Interviewer: The target is a bacterial copper chaperone, or possibly one domain of it.

Target sequence: MTFKPVHINRPFGRWIGLVLAATALASLAAPPAARSGPASGASRQAVVAVNGMSCPFCAYGVKKHLSALPGVKSVQVEMAKGEAIVEFAPETEVTDEQIQRAVRAAGFTPGKIEWK

Starting binder: SSDDRAYALMVIMFVDFVRRHEPMSEAMRREARRARRRLREILDQPGAREEAMRLNQEFENALDRDEAARAAAAQ

Here is the predicted structure of the unmutated complex.
């Protein structure tokens, strides 16, 4: 069963507190109105390519990990296309990187993310 | 083929897993039972893998609709 992945980057476990503090100082200079998509429409749907998702249990795992992202209203997996369709609440600020991390945490390789 | 049958059996196991671990309306439980019955009927037929994939997508879509309906009713 592959939908309970443990792909957590172990080197960051004990240092997350310190890294987050330093990162917060540095990343405040970078990009905070981190709008995930180029289109800033009110409907925030992401179509996420997911490689290696060939069984129902795998699709279920991907759905659970994506559903745990902040502001997710629904996740629909289309196994034939190898895609997950994620609907976000309008005020949600989720980045491509967060989506990719969730797919990797499910044990699969993220592909292209297309915002609608 | 034996691989096709194995895939269809895996989908049956998945439907049973979801029935045990996810909340469902009675209407959705009936759909799950129907899907399971159809999967059992097609196990040894030609094209069982493709039909099982189709039946699984229909099951997932119905589950998504059931989740949405239950969430709306809870508001």
């Amino acid at each position: 069963m592959t939908f309970k992945p443990v792909h957590i980057n172990r080197p960051f476990g004990r240092w997350i507190g310190l890294v987050l503090a330093a990162t917060a100082l540095a990343s405040l200079a970078a990009p905070p109105a981190a709008r995930s998509g180029p289109a800033s429409g009110a409907s925030r749907q992401a179509v996420v390519a997911v490689n290696g998702m060939s069984c129902p249990f795998c699709a279920y795992g991907v759905k659970k990990h994506l559903s745990a992202l902040p502001g997710v209203k629904s996740v629909q997996v289309e196994m034939a296309k190898g895609e997950a369709i994620v609907e976000f609440a309008p005020e949600t600020e989720v980045t491509d990187e967060q989506i990719q991390r969730a797919v990797r945490a499910a044990g699969f390789t993220p592909g292209k993310i297309e915002w609608k | 083929s034996s691989d096709d049958r194995a895939y269809a059996l895996m989908v049956i196991m998945f439907v049973d897993f979801v029935r045990r671990h996810e909340p469902m309306s009675e209407a959705m439980r009936r759909e799950a039972r129907r899907a399971r019955r159809r999967l059992r009927e097609i196990l040894d037929q030609p094209g069982a893998r493709e039909e099982a994939m189709r039946l699984n997508q229909e099951f997932e879509n119905a589950l998504d609709r059931d989740e949405a309906a239950r969430a709306a009713a809870a508001q």

Designer: All the structures and changes in binding here come from prediction, not measurement.

Interviewer: The first mutant is p.Leu63Trp, in the binder's third helix, where leucine has no steady contact with the target. Is it likely to harm binding?

Designer: No, it is likely beneficial, and becomes the reference. The tryptophan lies against the target's Tyr60, so its large ring probably reaches a surface that leucine leaves uncovered.

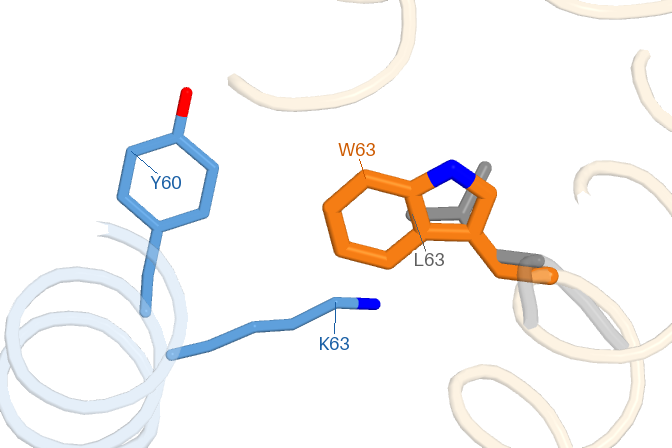
The p.Leu63Trp replacement beside target Tyr60 and Lys63, with the old side chain gray, the new one orange and target residues blue. These views use one predicted model apiece and draw its polar contacts as dashes; the discussion ignores those that don't recur across predictions.

Interviewer: In the binder's first helix, Met10 rests on target Cys55, Pro56 and Phe57. Would p.Met10Tyr leave binding unaffected?

Designer: No, predicted binding drops sharply. Tyrosine only grazes Phe57. A flexible methionine can presumably bend to fit this patch in a way that a rigid ring cannot.

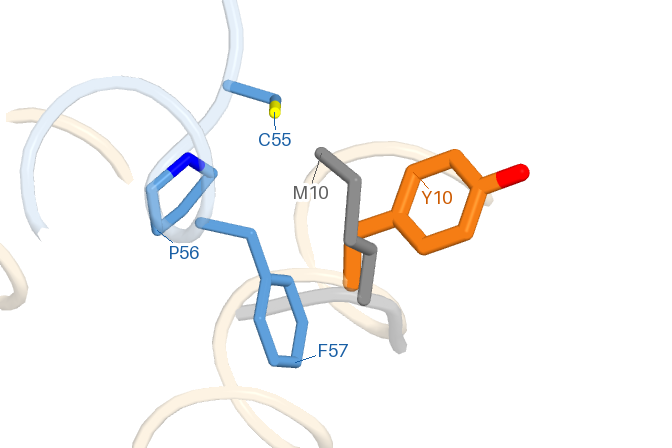
The p.Met10Tyr replacement with target Cys55, Pro56 and Phe57.

Interviewer: Glu22, in a binder loop, lies against target Tyr60, hydrogen-bonds to it and forms a salt bridge with target Lys64. Does p.Glu22Arg make a weaker binder?

Designer: Yes, weaker in the prediction. Arginine still leans on Tyr60, but the hydrogen bond and salt bridge are gone. Placing a positive charge near Lys64 probably adds to the cost.

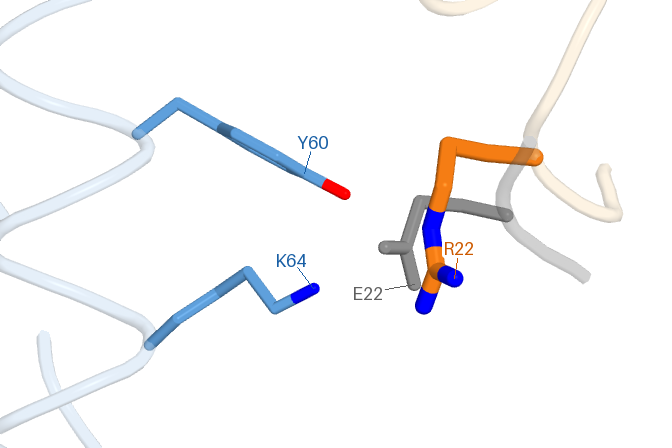
The p.Glu22Arg replacement with target Tyr60 and Lys64.

Interviewer: The binder's Phe14, in the first helix, sits against target Pro56, Phe57 and Tyr60. Is p.Phe14Ile likely to be harmful?

Designer: Yes, likely very harmful. The mutant cannot be placed on the target with confidence, so its contacts are unknown. My guess is that a short, branched side chain cannot fill the ring's space.

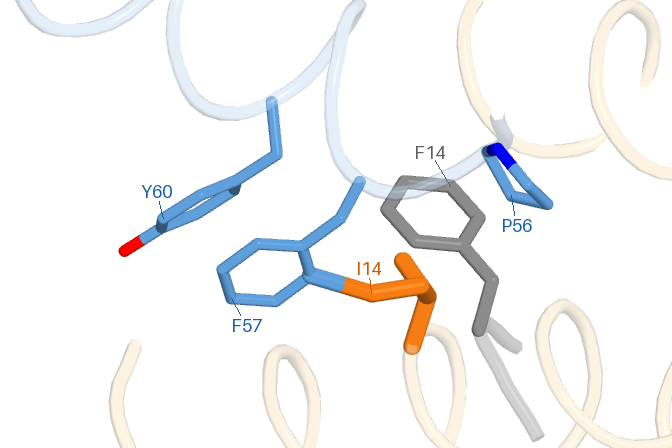
The p.Phe14Ile replacement with target Pro56, Phe57 and Tyr60.

Interviewer: One helical turn along, binder Phe17 touches target Phe57 and Tyr60. Would binding be unaffected by p.Phe17Leu?

Designer: No, it is expected to fall a long way. Leucine touches the same residues, so the contacts alone don't explain it. A broad aromatic face may simply fit those rings more closely.

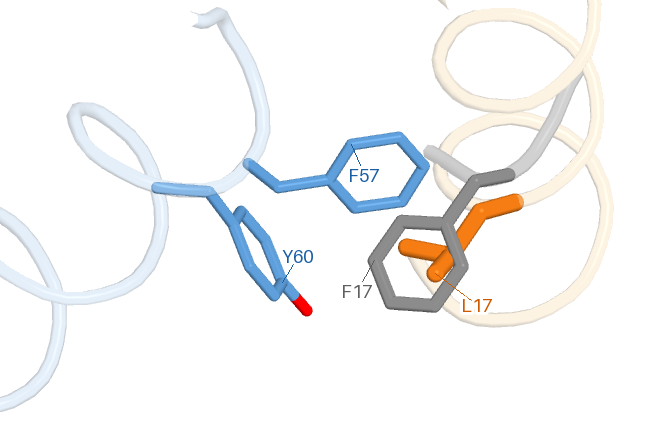
The p.Phe17Leu replacement with target Phe57 and Tyr60.

Interviewer: Back at binder Met10, on target Cys55, Pro56 and Phe57, does p.Met10Trp weaken binding?

Designer: Yes, greatly, as modelled. Tryptophan reaches Cys55 and Phe57 but misses Pro56. Together with the tyrosine result, that suggests this spot suits a slim, pliable side chain better than a bulky ring.

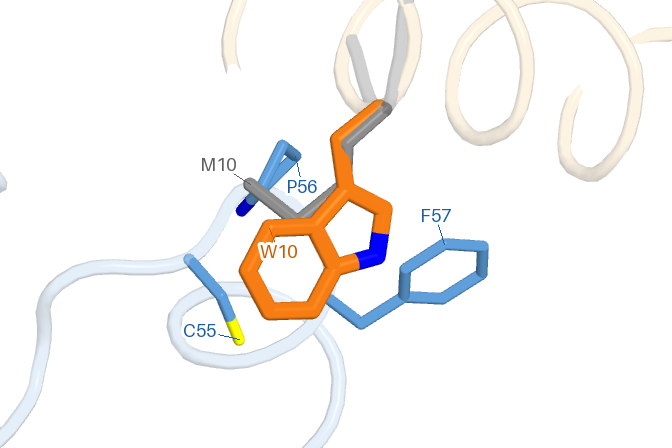
The p.Met10Trp replacement with target Cys55, Pro56 and Phe57, the old binder laid onto the new pose.

Interviewer: Asp64, in the binder's third helix, makes a salt bridge with target Lys63. Is p.Asp64Thr likely to hurt?

Designer: No, it is likely a large improvement, and this is the new reference. Threonine hydrogen-bonds to the target's Lys63, Gln76 and Val75 backbone, and nestles against Gln76. Elsewhere, binder Gln57 gains contact with target Glu78 and a hydrogen bond to the Met79 backbone, while binder Trp63 now meets target Lys63. I infer that a small side chain with both a hydroxyl and a methyl lets the helix settle against the target's strand, which outweighs the lost salt bridge.

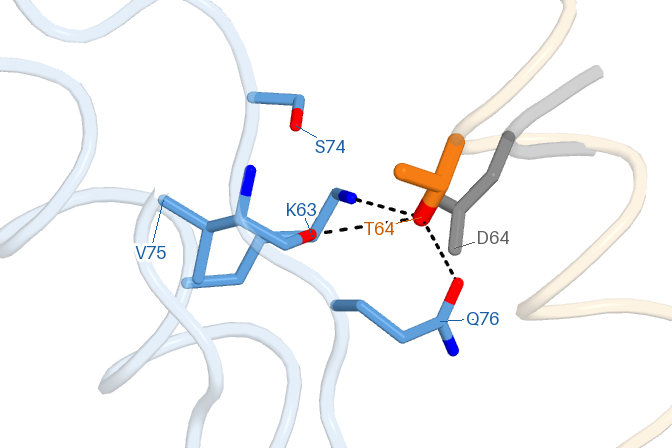
The p.Asp64Thr replacement with target Lys63, Ser74, Val75 and Gln76.

Interviewer: Binder Glu50, also in the third helix, has no lasting contact with the target. Is it true that p.Glu50Ala would leave binding unaffected?

Designer: Yes, essentially unaffected in the prediction. Alanine makes no lasting contact either, so the position seems to lie outside the interface. The reference keeps glutamate.

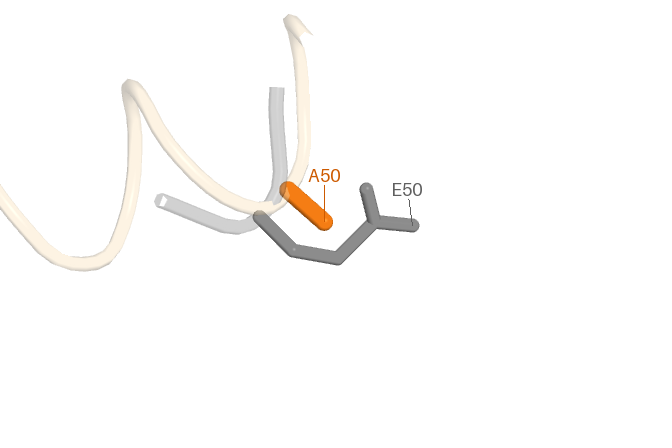
The p.Glu50Ala replacement, with no target residue close enough to draw.

Interviewer: Does p.Phe14Leu, replacing the binder's ring on target Pro56, Phe57 and Tyr60, make a weaker binder?

Designer: Yes, it is predicted to be weaker. Leucine keeps Pro56 and Phe57 but loses Tyr60. The binder's Tyr7 and Val11 pick up Pro56, and its Met13 picks up Phe57. Meanwhile its Met10 leaves Cys55, Asn56 leaves Pro56 and Gln57 leaves the Glu78 side chain. The binder appears to shift around the smaller residue without recovering the fit.

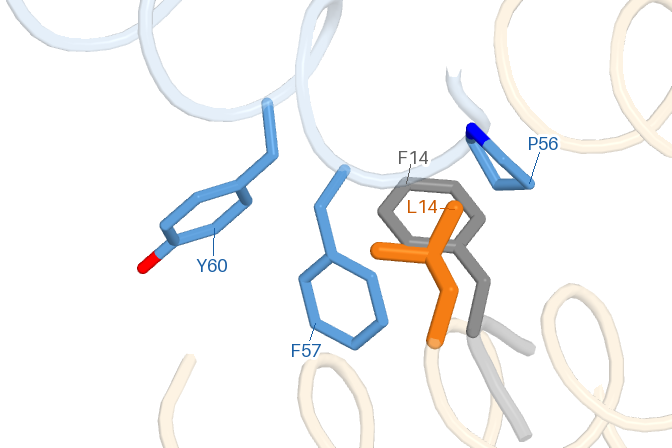
The p.Phe14Leu replacement with target Pro56, Phe57 and Tyr60.

Interviewer: Glu60, in the binder's third helix, only brushes target Pro56, Ala59, Gln76 and Val77. Is p.Glu60Met likely to be harmful?

Designer: No, likely beneficial, and it joins the reference. Methionine packs against Ala59. Burying a charge in these largely nonpolar surroundings is costly, so an uncharged chain of similar length probably sits more comfortably.

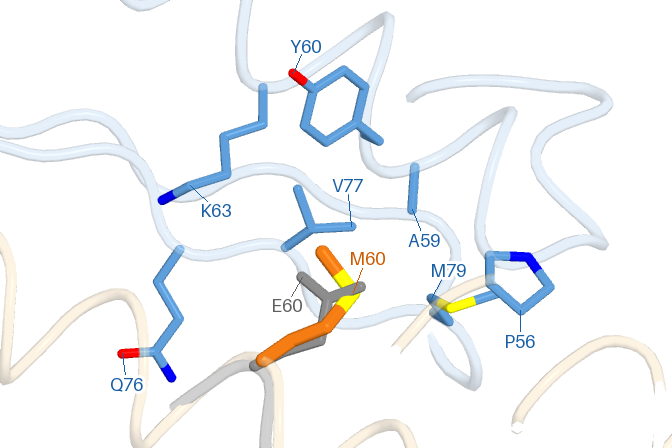
The p.Glu60Met replacement among target Pro56, Ala59, Tyr60, Lys63, Gln76, Val77 and Met79.

Interviewer: In this reference, binder Glu22 still engages target Tyr60 and Lys64. Would p.Glu22Arg leave binding unaffected now?

Designer: No, computed binding drops, this time steeply. Arginine again keeps only the packing on Tyr60, and binder Val18 also loses touch with that ring. The gains elsewhere apparently do not make the acid dispensable.

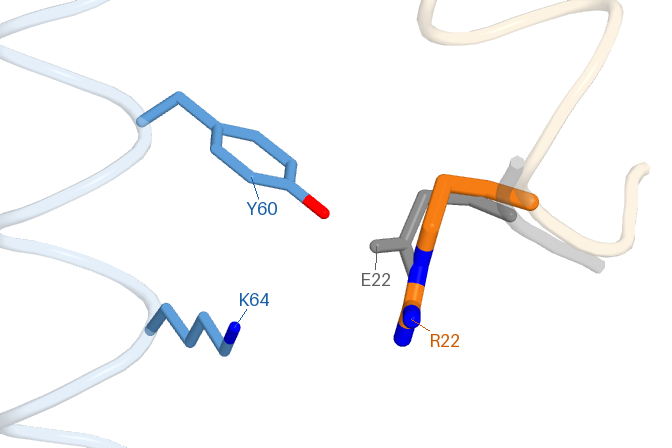
The p.Glu22Arg replacement in the updated reference, with target Tyr60 and Lys64.

Interviewer: Binder Thr64 hydrogen-bonds to target Lys63 and the Val75 backbone, and rests on Gln76. Does p.Thr64Ala weaken binding?

Designer: Yes, the prediction is weaker. Alanine still rests on Gln76, and binder Glu22 gains packing on target Lys64, but the threonine's hydrogen bonds disappear. That suggests its hydroxyl matters, beyond its small size.

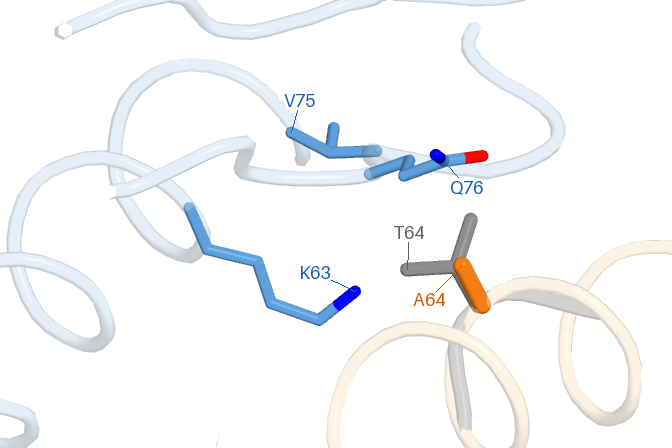
The p.Thr64Ala replacement with target Lys63, Val75 and Gln76, the old binder laid onto the new pose.

Interviewer: Further along the third helix, binder Glu67 forms a salt bridge with target Lys63. Is p.Glu67Trp likely to do harm?

Designer: Yes, a great deal is expected. Tryptophan lies against target Lys73 and Ser74 instead, and that new packing seems a poor exchange for the charge pair.

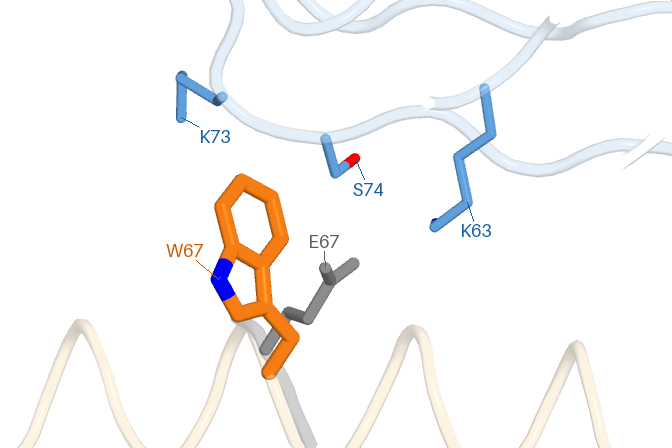
The p.Glu67Trp replacement with target Lys63, Lys73 and Ser74.

Interviewer: Would p.Glu67Leu, a smaller nonpolar replacement for that same partner of target Lys63, leave binding unaffected?

Designer: No, modelled binding falls heavily. Leucine hardly reaches Lys63. This points to the missing negative charge as the trouble, rather than just tryptophan's bulk.

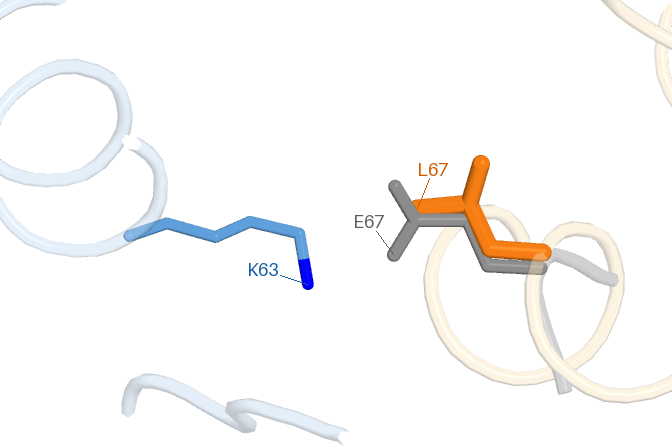
The p.Glu67Leu replacement with target Lys63.

Interviewer: Does p.Phe14Trp, enlarging the binder's ring on target Pro56, Phe57 and Tyr60, give a weaker binder?

Designer: Yes, far weaker by prediction. Tryptophan keeps those partners, and binder Met60 gains target Val77 and Met79, although binder Val18 loses Tyr60. The contacts don't readily account for so large a drop. Since isoleucine and leucine also do worse, the site probably needs phenylalanine's particular size and shape.

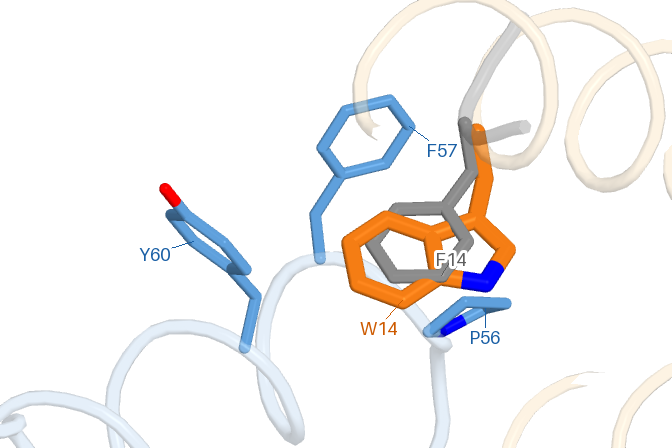
The p.Phe14Trp replacement with target Pro56, Phe57 and Tyr60.

Interviewer: Gln57, in the binder's third helix, hydrogen-bonds to the backbone of target Val77 and Met79. Is p.Gln57His likely to be harmful?

Designer: Yes, likely harmful. Histidine touches target Glu78 and hydrogen-bonds to it, but gives up the backbone bonds. Its ring presumably cannot present a donor and an acceptor where glutamine's amide does.

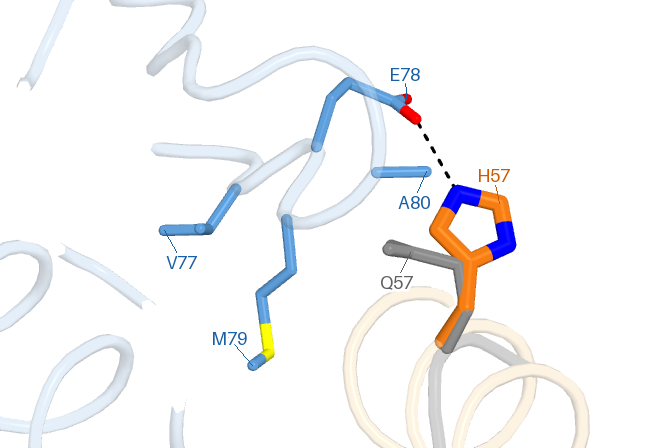
The p.Gln57His replacement with target Val77, Glu78, Met79 and Ala80.

Interviewer: Would p.Gln57Lys, in place of that amide on the target's Val77 and Met79 backbone, leave binding unaffected?

Designer: No, binding is predicted to drop. Lysine forms a salt bridge with target Glu78 and loses the backbone bonds. A flexible charge pair, probably exposed to water, seems to be worth less here.

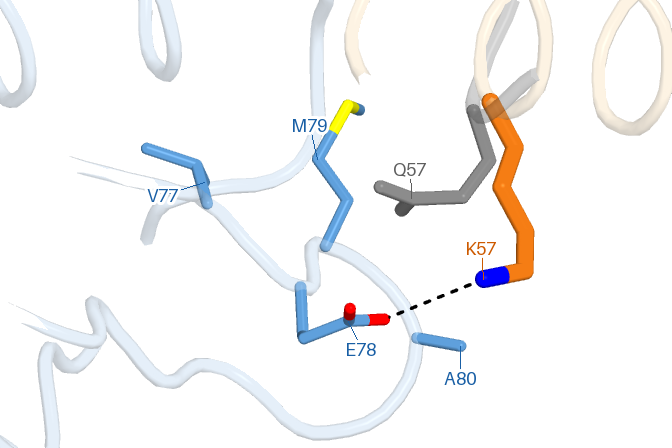
The p.Gln57Lys replacement with target Val77, Glu78, Met79 and Ala80.

Interviewer: The replacement p.Glu67Lys reverses the binder charge that pairs with target Lys63. Does it make a weaker binder?

Designer: Yes, much weaker, as computed. The new lysine finds no stable contact and may be repelled by Lys63. Every replacement here loses the salt bridge and fares badly, which argues for keeping the acid.

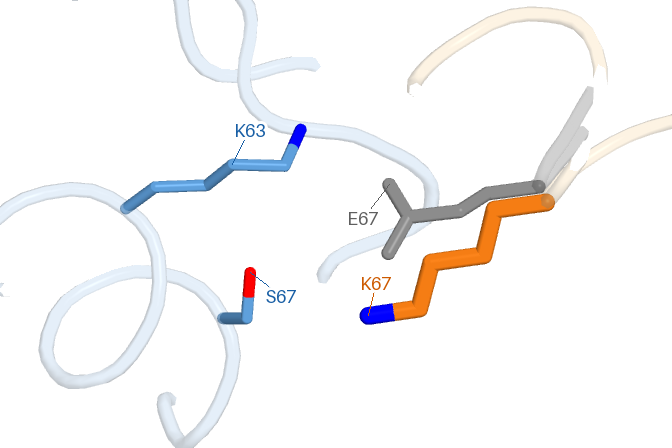
The p.Glu67Lys replacement with target Lys63 and Ser67.

Interviewer: With p.Gln57Asn, the binder's amide that bonds to the target's Val77 and Met79 backbone sits on a shorter chain. Is that likely to be harmful?

Designer: Yes, likely very harmful. Asparagine only skims target Val77, Glu78 and Met79. It has the same chemistry but is one carbon shorter, so reach appears to matter as much as the amide itself.

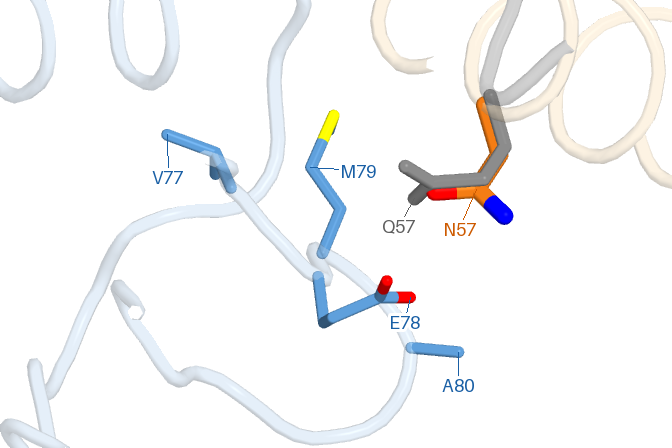
The p.Gln57Asn replacement with target Val77, Glu78, Met79 and Ala80.

Interviewer: Which design comes out best overall?

Designer: The reference carrying p.Glu60Met/p.Leu63Trp/p.Asp64Thr. It is predicted to bind far better than the starting design, and its interface is modelled with confidence.

Final binder: SSDDRAYALMVIMFVDFVRRHEPMSEAMRREARRARRRLREILDQPGAREEAMRLNQEFMNAWTRDEAARAAAAQ

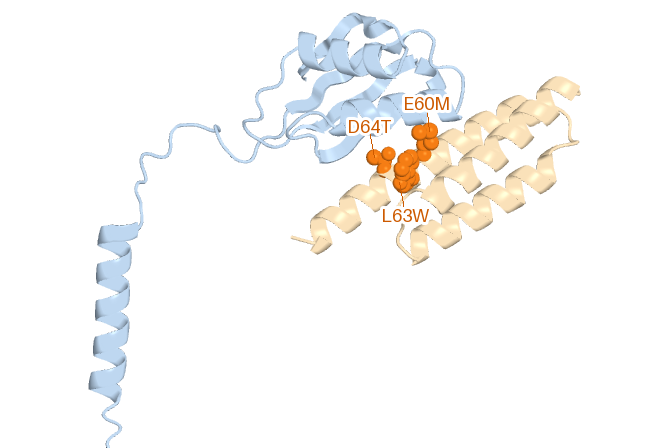
The whole final complex, with the target pale blue, the binder pale orange and the side chains that differ from the start as orange spheres.

Interviewer: What does this target want from a binder?

Designer: The predictions favor a closely fitted nonpolar cover over the target's Cys55, Pro56, Phe57 and Tyr60. On the binder's first helix, that means flexible methionine at position 10 and phenylalanine at 14 and 17. Binder Val18 and Asn56 also touch this patch, though neither is varied. From the third helix, they favor uncharged Met60 against target Ala59 and broad Trp63 against target Tyr60 and Lys63.

Around that core, they favor polar groups that reach the target's backbone: binder Gln57 to Val77 and Met79, and binder Thr64 to Val75. They also favor acids facing the target's lysines, with binder Glu22 at Lys64 and Glu67 at Lys63.

On the binder, the predictions argue against bulky rings at 10, smaller aliphatic chains at 14 or 17, and tryptophan at 14. They also disfavor losing the acid at 22 or 67, dropping the hydroxyl at 64, and shortening Gln57 or trading its backbone bonds for contact with the target's Glu78 side chain.